# Nanobody design against sarcosine oxidase subunit gamma

The target is sarcosine oxidase subunit gamma from Azospirillum, possibly a single domain of it.

Target sequence: MPDDLTKAERPTPRSAFAEVAPRGLFERPGVVRLCDPGHRPKTLLRGRITSAWSAAAAGVLGVVPPEQPGVPAHSPVADILWLGPDEWLVLGTGPGSLAPILLRAGLAAAEVGDGLPDLELSGPRSRDVLAGGTALDLHPSAFPAGRATRTRLGRIGVLLQRVEDGGDGPVFHLHVERPWAGYLWSWLADAALDHPSNNESFPR

Starting nanobody, numbered sequentially along the chain: QVQLQESGGGLVQAGGSLRLSCVASGRISDFDLMVWFRQAPGKERKFVAAINRTKTKYAESVKGRFTISRDNAKNTVHLQMNSLKPEDTAVYYCHSLDLKDAQQYWGKGTQVTVSS

A model of the two together, with the target as the first chain:
């Protein structure tokens, strides 16, 4: 009798934020918005840059991975965020994971999306909220759109990524190891409550 | 299974133009990325240009001179090469990615020679 593995229930991945943010949304108008953007594949890419390695990586990614800290590389299929020497986070533009094809190209790659969730922080006070927990210089000239940097926010290490601005100002993604996701969300929500909107003034 | 075939290479004087074509046995609209690479004699294969359905990317050395495009009706990807220089002399390879099946495909290459 064949085992019917196709009838096995395929559980939908539970949001890393479900316990602290069941709706995946926190808003304080005029200040910030926190959003759970949902699960997405993310590939951790490792390797020593050689001419052969770079050619193999570019064959999959459409661009040579960046060799130094700075503006991440962008291609028609991926954004490639430099994490440190010999290490990149690859964010595909489509729904499929790039990890299997990178592996077939002989590259050291691992799918990490489930273990490295992210949240979206946006709004006019986003930098003020972040500044309460990180020592990074968040001025737009020091941290332009497209930049990504490892930092600490409070006690937790994150990959802070700035993407293109939205209609309500700057937009950031914070990638964090799954066990700390709830803490990060709560920290940001609490920090957001400490900031007035632009039109608020001190009473009394 | 998927075969890529390049054509359009040849000998051209510096400053001239060539148009490379890559015909796929599968539908090119099904590929996530189509890429041109080149390999000069004695050198490693290097990225030239890439295209998906909506976006393109170019190596810095060819920006403004080369244009990648796709023609889904003819199942072909093109590389228009203008203002050619002797350093553009290489074998040009067509390459495609199918992320659904985790597959890469390579053509056999077409020679481009730019004389001074």

All structures and binding outcomes here are predictions from modeled complexes, not measurements.

## Candidate 1: p.Leu33Phe/p.Asn52Gln/p.Gln104Ile

Binder Leu33, in CDR1, rests against target loop residues Pro76 and Val77. Asn52, in CDR2, contacts Pro76 and hydrogen-bonds to its backbone, while Gln104, in CDR3, lies against target Ile101.

The predicted effect is strongly negative, and the starting design remains the template, the running best on which mutations are made. No reliable binding mode emerges, so the loss cannot be traced to one mutation.

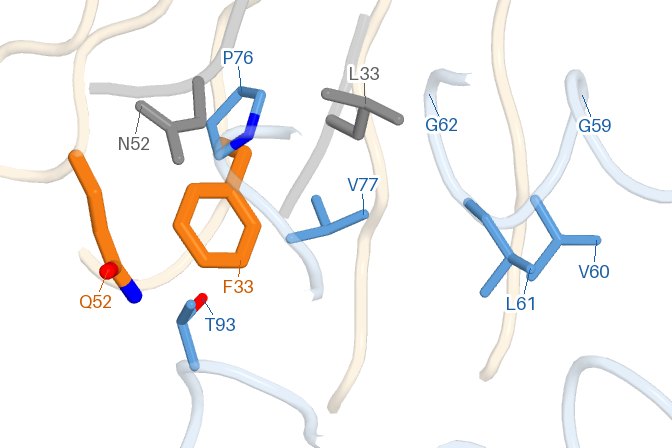
Binder p.Leu33Phe/p.Asn52Gln near target Val60, Pro76 and Val77, with old side chains gray, new ones orange and target residues blue. Here and below, any dashes link polar atoms that lie close in one sampled model; the description keeps to bonds found in a majority of the models.

## Candidate 2: p.Leu33Met/p.Ala50Thr/p.Gln104Ile

Leu33 and Gln104 again adjoin target Pro76/Val77 and Ile101, respectively. Binder Ala50, in CDR2, sits against target Gly62.

This combination is predicted to impair binding severely, and its placement is uncertain. A branched threonine may crowd Gly62, although p.Gln104Ile, shared with candidate 1, could also be responsible.

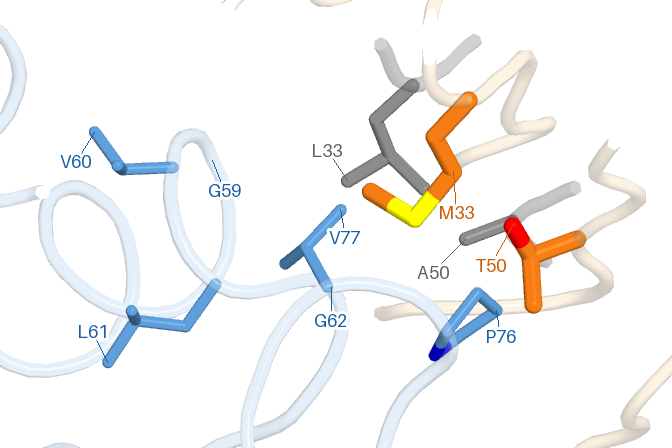
Binder p.Leu33Met/p.Ala50Thr beside target Gly62, Pro76 and Val77.

## Candidate 3: p.Leu33Ile/p.Asn52Leu/p.Leu97Pro

Binder Leu33 and Asn52 both meet target Pro76. Leu97, in CDR3, spans Val60 and Ile101, which belong to two target helices.

The candidate is far inferior by the score, with no dependable model of the complex. Proline restricts the backbone and removes its amide hydrogen, so it might distort CDR3, but its contribution is not isolated.

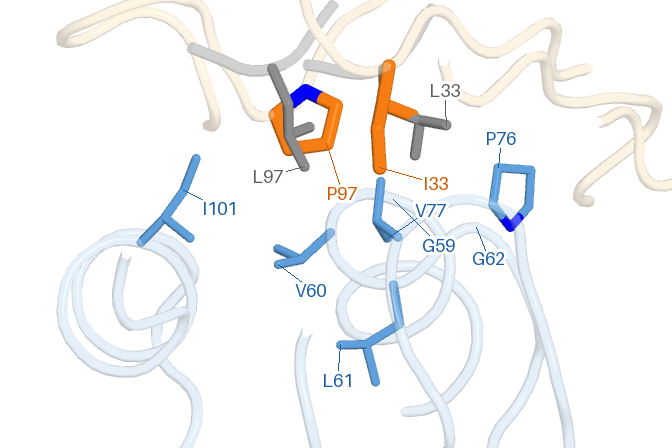
Binder p.Leu33Ile/p.Leu97Pro laid onto the earlier design's pose, near target Val60, Val77 and Ile101.

## Candidate 4: p.Lys57Thr/p.Gln104Met

Binder Lys57, in CDR2, leans on target Val63, and Gln104 on target Ile101.

The pair is computed to be favorable and becomes the template. Thr57 hydrogen-bonds to the backbone of target Gly62 and contacts Ser75 and Pro76. Met104 keeps Ile101 and adds Arg104 and Ala105 on the same target helix, while binder framework residue Phe37 gains target Ala55. A short hydroxyl side chain plausibly suits the exposed backbone, and flexible, nonpolar methionine the helix face. Either or both may supply the gain.

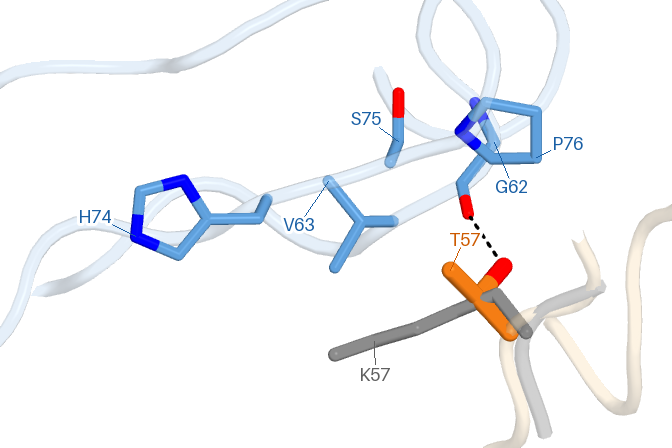
Binder p.Lys57Thr with target Gly62, Val63, Ser75 and Pro76.

## Candidate 5: p.Asp32Tyr/p.Gln103Trp

Both binder positions are peripheral: Asp32, in CDR1, grazes target Val77, and Gln103, in CDR3, only brushes target Ile101 and Arg104.

These mutations are predicted to be highly damaging and are dropped. The model settles on no clear arrangement, and the light original contacts suggest that large rings need not help merely because a position looks underused.

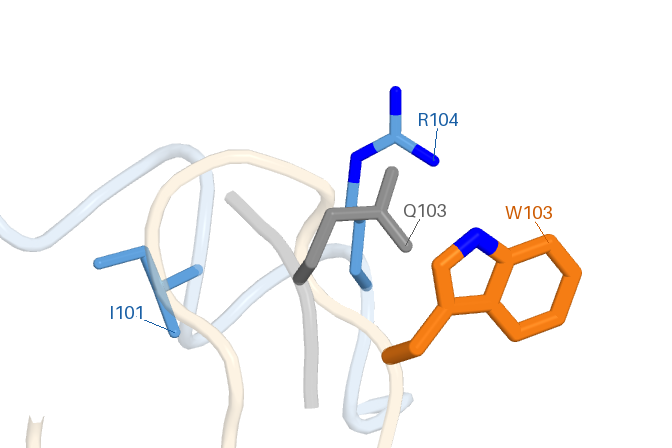
Binder p.Gln103Trp next to target Ile101 and Arg104.

## Candidate 6: p.Leu33Phe/p.Asp98Ser

Binder Leu33 lies on target Pro76 and Val77, whereas Asp98, in CDR3, has marginal contact with target Ile101.

The result is computed to be very unfavorable, leaving the template unchanged. New contacts cannot be assigned reliably. Phe33 recurs from candidate 1, raising the possibility that its ring is too bulky here.

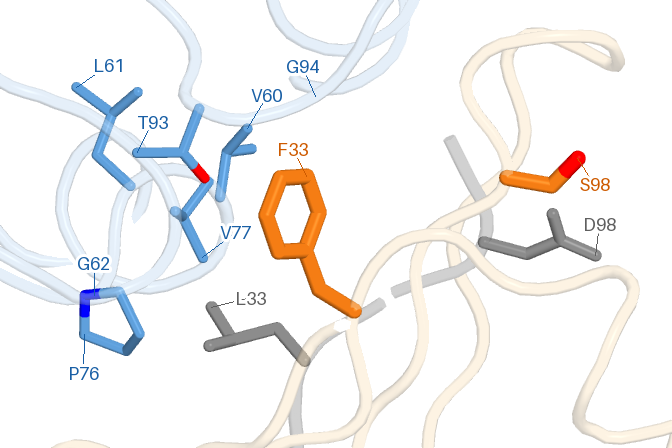
Binder p.Leu33Phe/p.Asp98Ser near target Val60, Pro76 and Val77.

## Candidate 7: p.Lys55Arg/p.Leu97Ala

Binder Lys55, in CDR2, lies against target Pro76, and Leu97 contacts target Val60 and Ile101.

The predicted effect is positive, and both mutations enter the template. Arg55 retains Pro76 and hydrogen-bonds to the backbone of target Ser75, an interaction well suited to its guanidinium group. Ala97 only skims target Gly59 and Ile101, but binder Leu33 gains target Gly62 and binder Leu99 gains target Val77. The smaller residue may let its neighbors settle closer, though the two mutations are not tested apart.

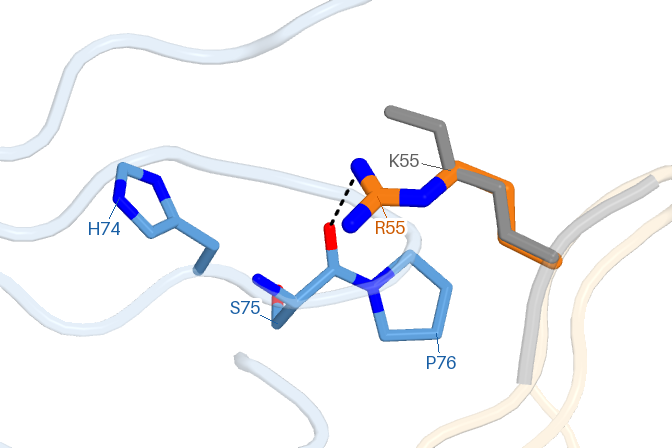
Binder p.Lys55Arg alongside target His74, Ser75 and Pro76.

## Candidate 8: p.Leu33Ile/p.Val35Glu/p.Thr56Pro

Binder Leu33 now contacts target Val60, Gly62, Pro76 and Val77. Val35, in CDR1, lightly meets target Ala58 and Gly59, and Thr56, in CDR2, grazes Pro76.

By the score, this candidate is greatly inferior, and its docking is unresolved. Glu35 would bring a charge to a helix patch with no countercharge, and Pro56 could strain CDR2. Both explanations are tentative.

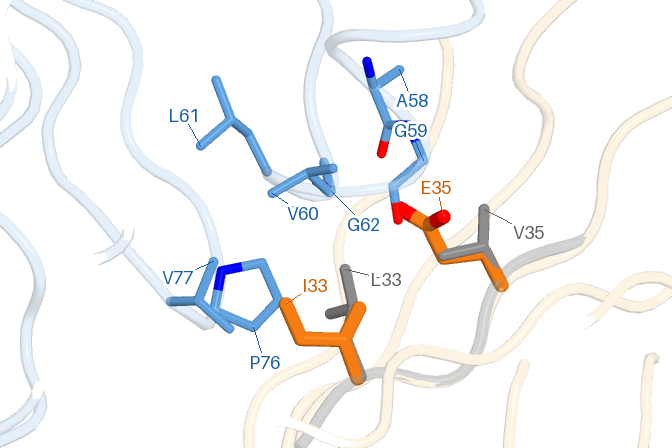
Binder p.Leu33Ile/p.Val35Glu overlaid on the earlier design's pose, with target Ala58, Gly59, Val60 and Val77.

## Candidate 9: p.Asp32Asn/p.Leu33Ser/p.Ala50Gly

Binder Asp32 is at the edge of target Val77, Leu33 bridges the Val60 and Pro76 regions, and Ala50 covers Gly62.

The set is predicted to be severely damaging and yields no trustworthy complex. Serine and glycine both remove nonpolar bulk, which could leave this part of the interface poorly filled.

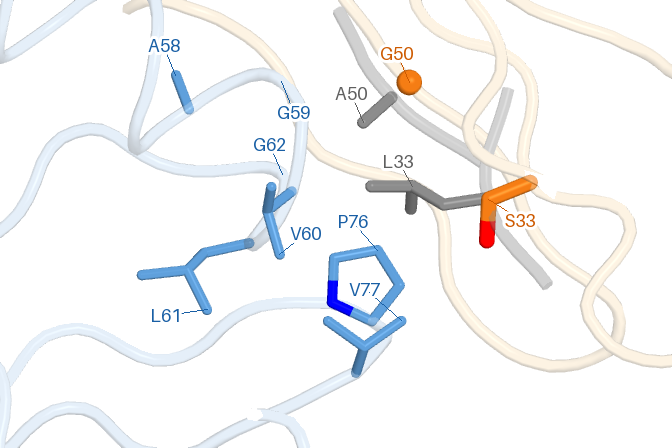
Binder p.Leu33Ser/p.Ala50Gly placed on the earlier design's pose, near target Val60, Gly62 and Pro76.

## Candidate 10: p.Leu33Phe/p.Asp98Pro

Binder Leu33 occupies its site between target Val60 and Val77, while Asp98 scarcely reaches target Ile101.

Binding is predicted to be greatly impaired, with the nanobody's position in doubt. As in candidate 6, crowding by Phe33 cannot be separated from the loss of Asp98, and proline may also reshape CDR3.

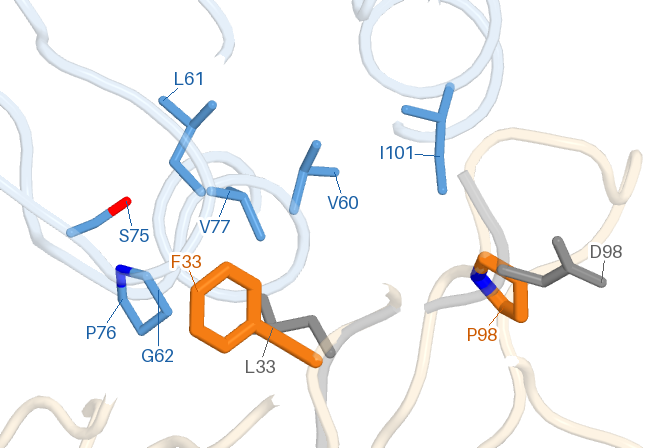
Binder p.Leu33Phe/p.Asp98Pro superimposed on the earlier design's pose, with target Val60, Pro76, Val77 and Ile101.

## Candidate 11: p.Leu33Ile/p.Ala97Val/p.Leu99Ala

Binder Leu33 sits by target Val60 and Val77, and Ala97 skims Gly59 and Ile101. Leu99, in CDR3, nestles among target Val77, Leu98 and Ile101.

The predicted effect is sharply negative, and no convincing pose is found. Shortening Leu99 probably uncovers a hydrophobic patch, while Val97 adds bulk at a position where an earlier gain accompanied its removal.

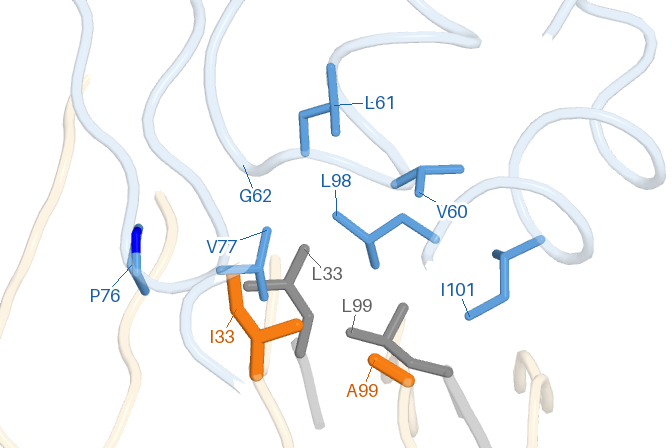
Binder p.Leu33Ile/p.Leu99Ala among target Val60, Val77, Leu98 and Ile101.

## Candidate 12: p.Ala50Gly/p.Leu99Ile

Binder Ala50 contacts target Gly62, and Leu99 contacts target Val77, Leu98 and Ile101.

The pair is computed to be unfavorable and is not kept. Gly50 loses Gly62 and only grazes target Pro76, whereas Ile99 keeps all of leucine's partners. The missing methyl group is the visible difference, but isoleucine's branching may also fit less well.

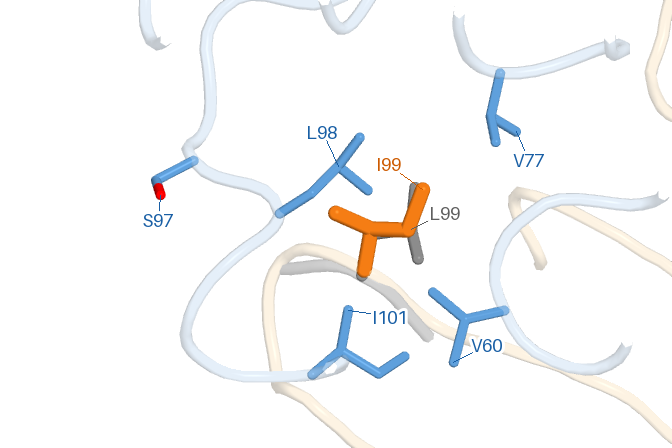
Binder p.Leu99Ile against target Val77, Leu98 and Ile101.

## Candidate 13: p.Leu33Phe/p.Thr56Ser

Binder Leu33 touches target Val60, Gly62, Pro76 and Val77, while Thr56 makes only glancing contact with Pro76.

This candidate proves far inferior by the score and lacks a credible binding mode. Because p.Thr56Ser is conservative and peripheral, the result strengthens the inference that position 33 has no room for phenylalanine.

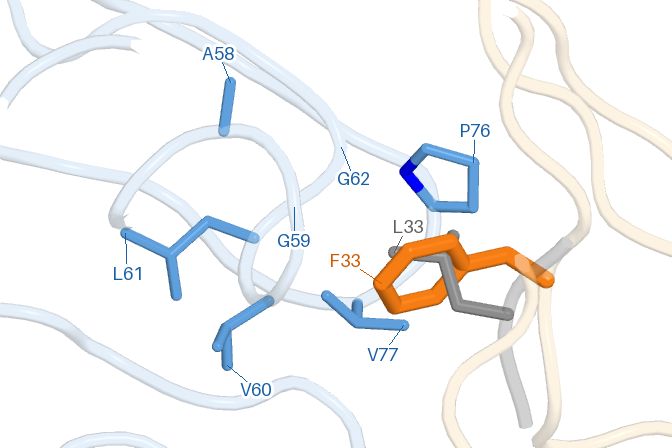
Binder p.Leu33Phe with target Val60, Gly62, Pro76 and Val77.

## Candidate 14: p.Ala50Leu/p.Ala102Thr

Binder Ala50 faces target Gly62. Ala102, in CDR3, rests on target Pro100 and Ile101, and its backbone hydrogen-bonds to target Arg104.

Together, the mutations are predicted to impair binding heavily, and the geometry is uncertain. Each enlarges an alanine already in contact with the target, so either could push the surfaces apart.

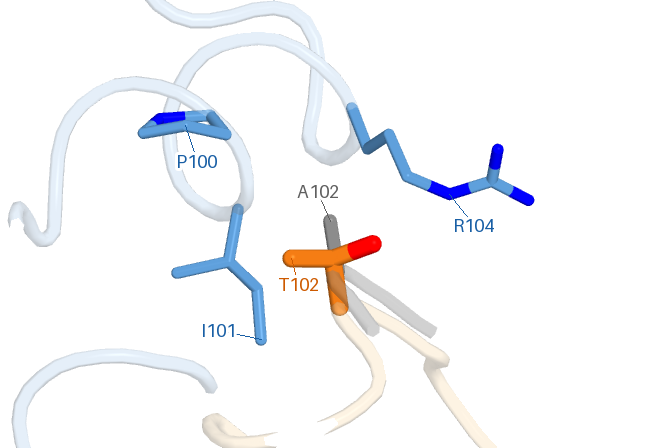
Binder p.Ala102Thr beside target Pro100, Ile101 and Arg104.

## Candidate 15: p.Thr57His/p.Leu99Ile

Binder Thr57 hydrogen-bonds to the target Gly62 backbone and contacts Ser75 and Pro76. Leu99 covers target Val77, Leu98 and Ile101.

The predicted effect is negative, so the template stands. His57 contacts target Val63 and Pro76 and trades the Gly62 bond for one to the His74 backbone. Ile99 again keeps the same partners. Its presence here and in candidate 12 makes it suspect, although the contacts reveal no defect and the exchanged bond may also matter.

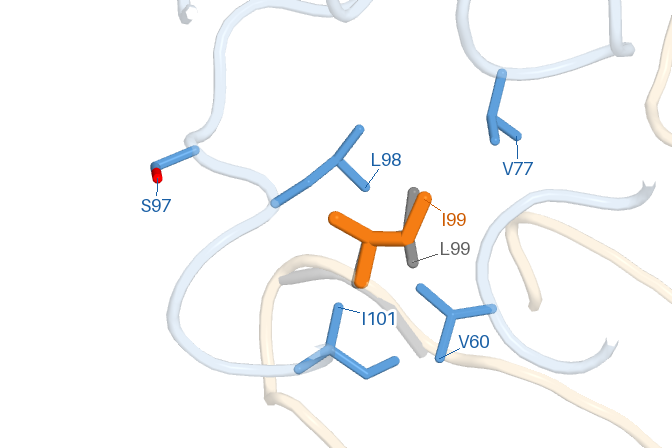
Binder p.Leu99Ile near target Val60, Val77, Leu98 and Ile101.

## Candidate 16: p.Leu33Ile/p.Asn52Phe/p.Gln103Glu

Binder Leu33 contacts target Val60, Gly62, Pro76 and Val77, and Asn52 lies on Pro76, bonding to its backbone. In this template, Gln103 hydrogen-bonds to target Arg104.

The combination is predicted to be advantageous and becomes the template. Ile33 retains Val60 and Val77, Phe52 covers Pro76 and Val77, and Glu103 forms a salt bridge with Arg104. Binder Val35 and Ala97 close in on target Gly59 and Ile101, respectively. Binder Arg55 and His95 lose their hydrogen bonds to the target Ser75 and Gly59 backbones.

Aromatic packing on proline and a complementary charge plausibly outweigh the lost bonds, though no mutation earns the credit alone. Ile33 also appears in candidates 3, 8 and 11, so their losses probably reflect the accompanying mutations.

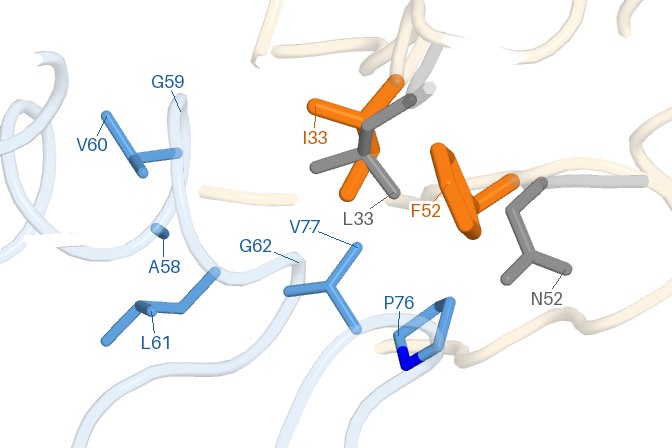
Binder p.Leu33Ile/p.Asn52Phe with target Val60, Pro76 and Val77.

## The final design and what the target favors

Candidate 16 is the overall best, far superior to the start by the score and with a confidently modeled interface. It carries p.Leu33Ile/p.Asn52Phe/p.Lys55Arg/p.Lys57Thr/p.Leu97Ala/p.Gln103Glu/p.Gln104Met.

Final sequence: QVQLQESGGGLVQAGGSLRLSCVASGRISDFDIMVWFRQAPGKERKFVAAIFRTRTTYAESVKGRFTISRDNAKNTVHLQMNSLKPEDTAVYYCHSADLKDAEMYWGKGTQVTVSS

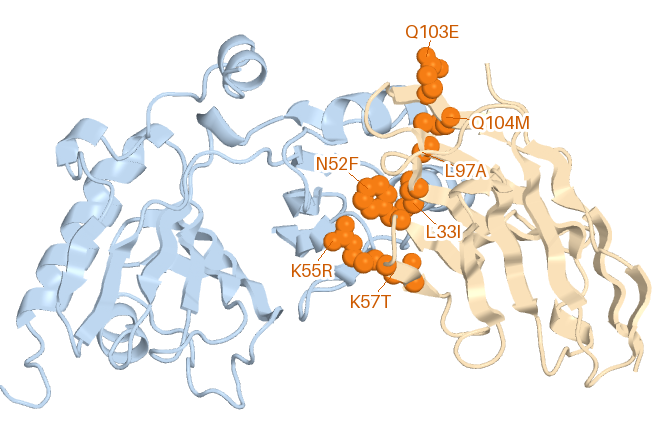
The whole final complex, with the target pale blue, the binder pale orange and side chains that differ from the start as orange spheres.

The predictions favor nonpolar cover over target Val60, Pro76, Val77, Leu98 and Ile101, supplied by a branched aliphatic residue at binder position 33, an aromatic ring at 52 and leucine at 99. Nearby target backbone suits polar partners: binder Thr57 bonds to Gly62, and Arg55 now bonds to Pro76. Along the target's Ile101 helix, the favored design offers methionine at 104 and an acid at 103, opposite target Arg104.

Binder Val35, Phe37, Phe47 and His95 cover the target's Ala55 to Gly62 stretch, and framework Glu44 meets target Ser51. Close approaches appear to suit alanine at binder positions 50, 97 and 102.

The predictions argue most consistently against phenylalanine at 33 and against enlarging or removing the side chain at 50. Candidates with proline at 56, 97 or 98, a charge at 35, large rings at 32 and 103, or a replacement for Leu99 also fare worse. Since every candidate combines mutations, these cautions remain inferences.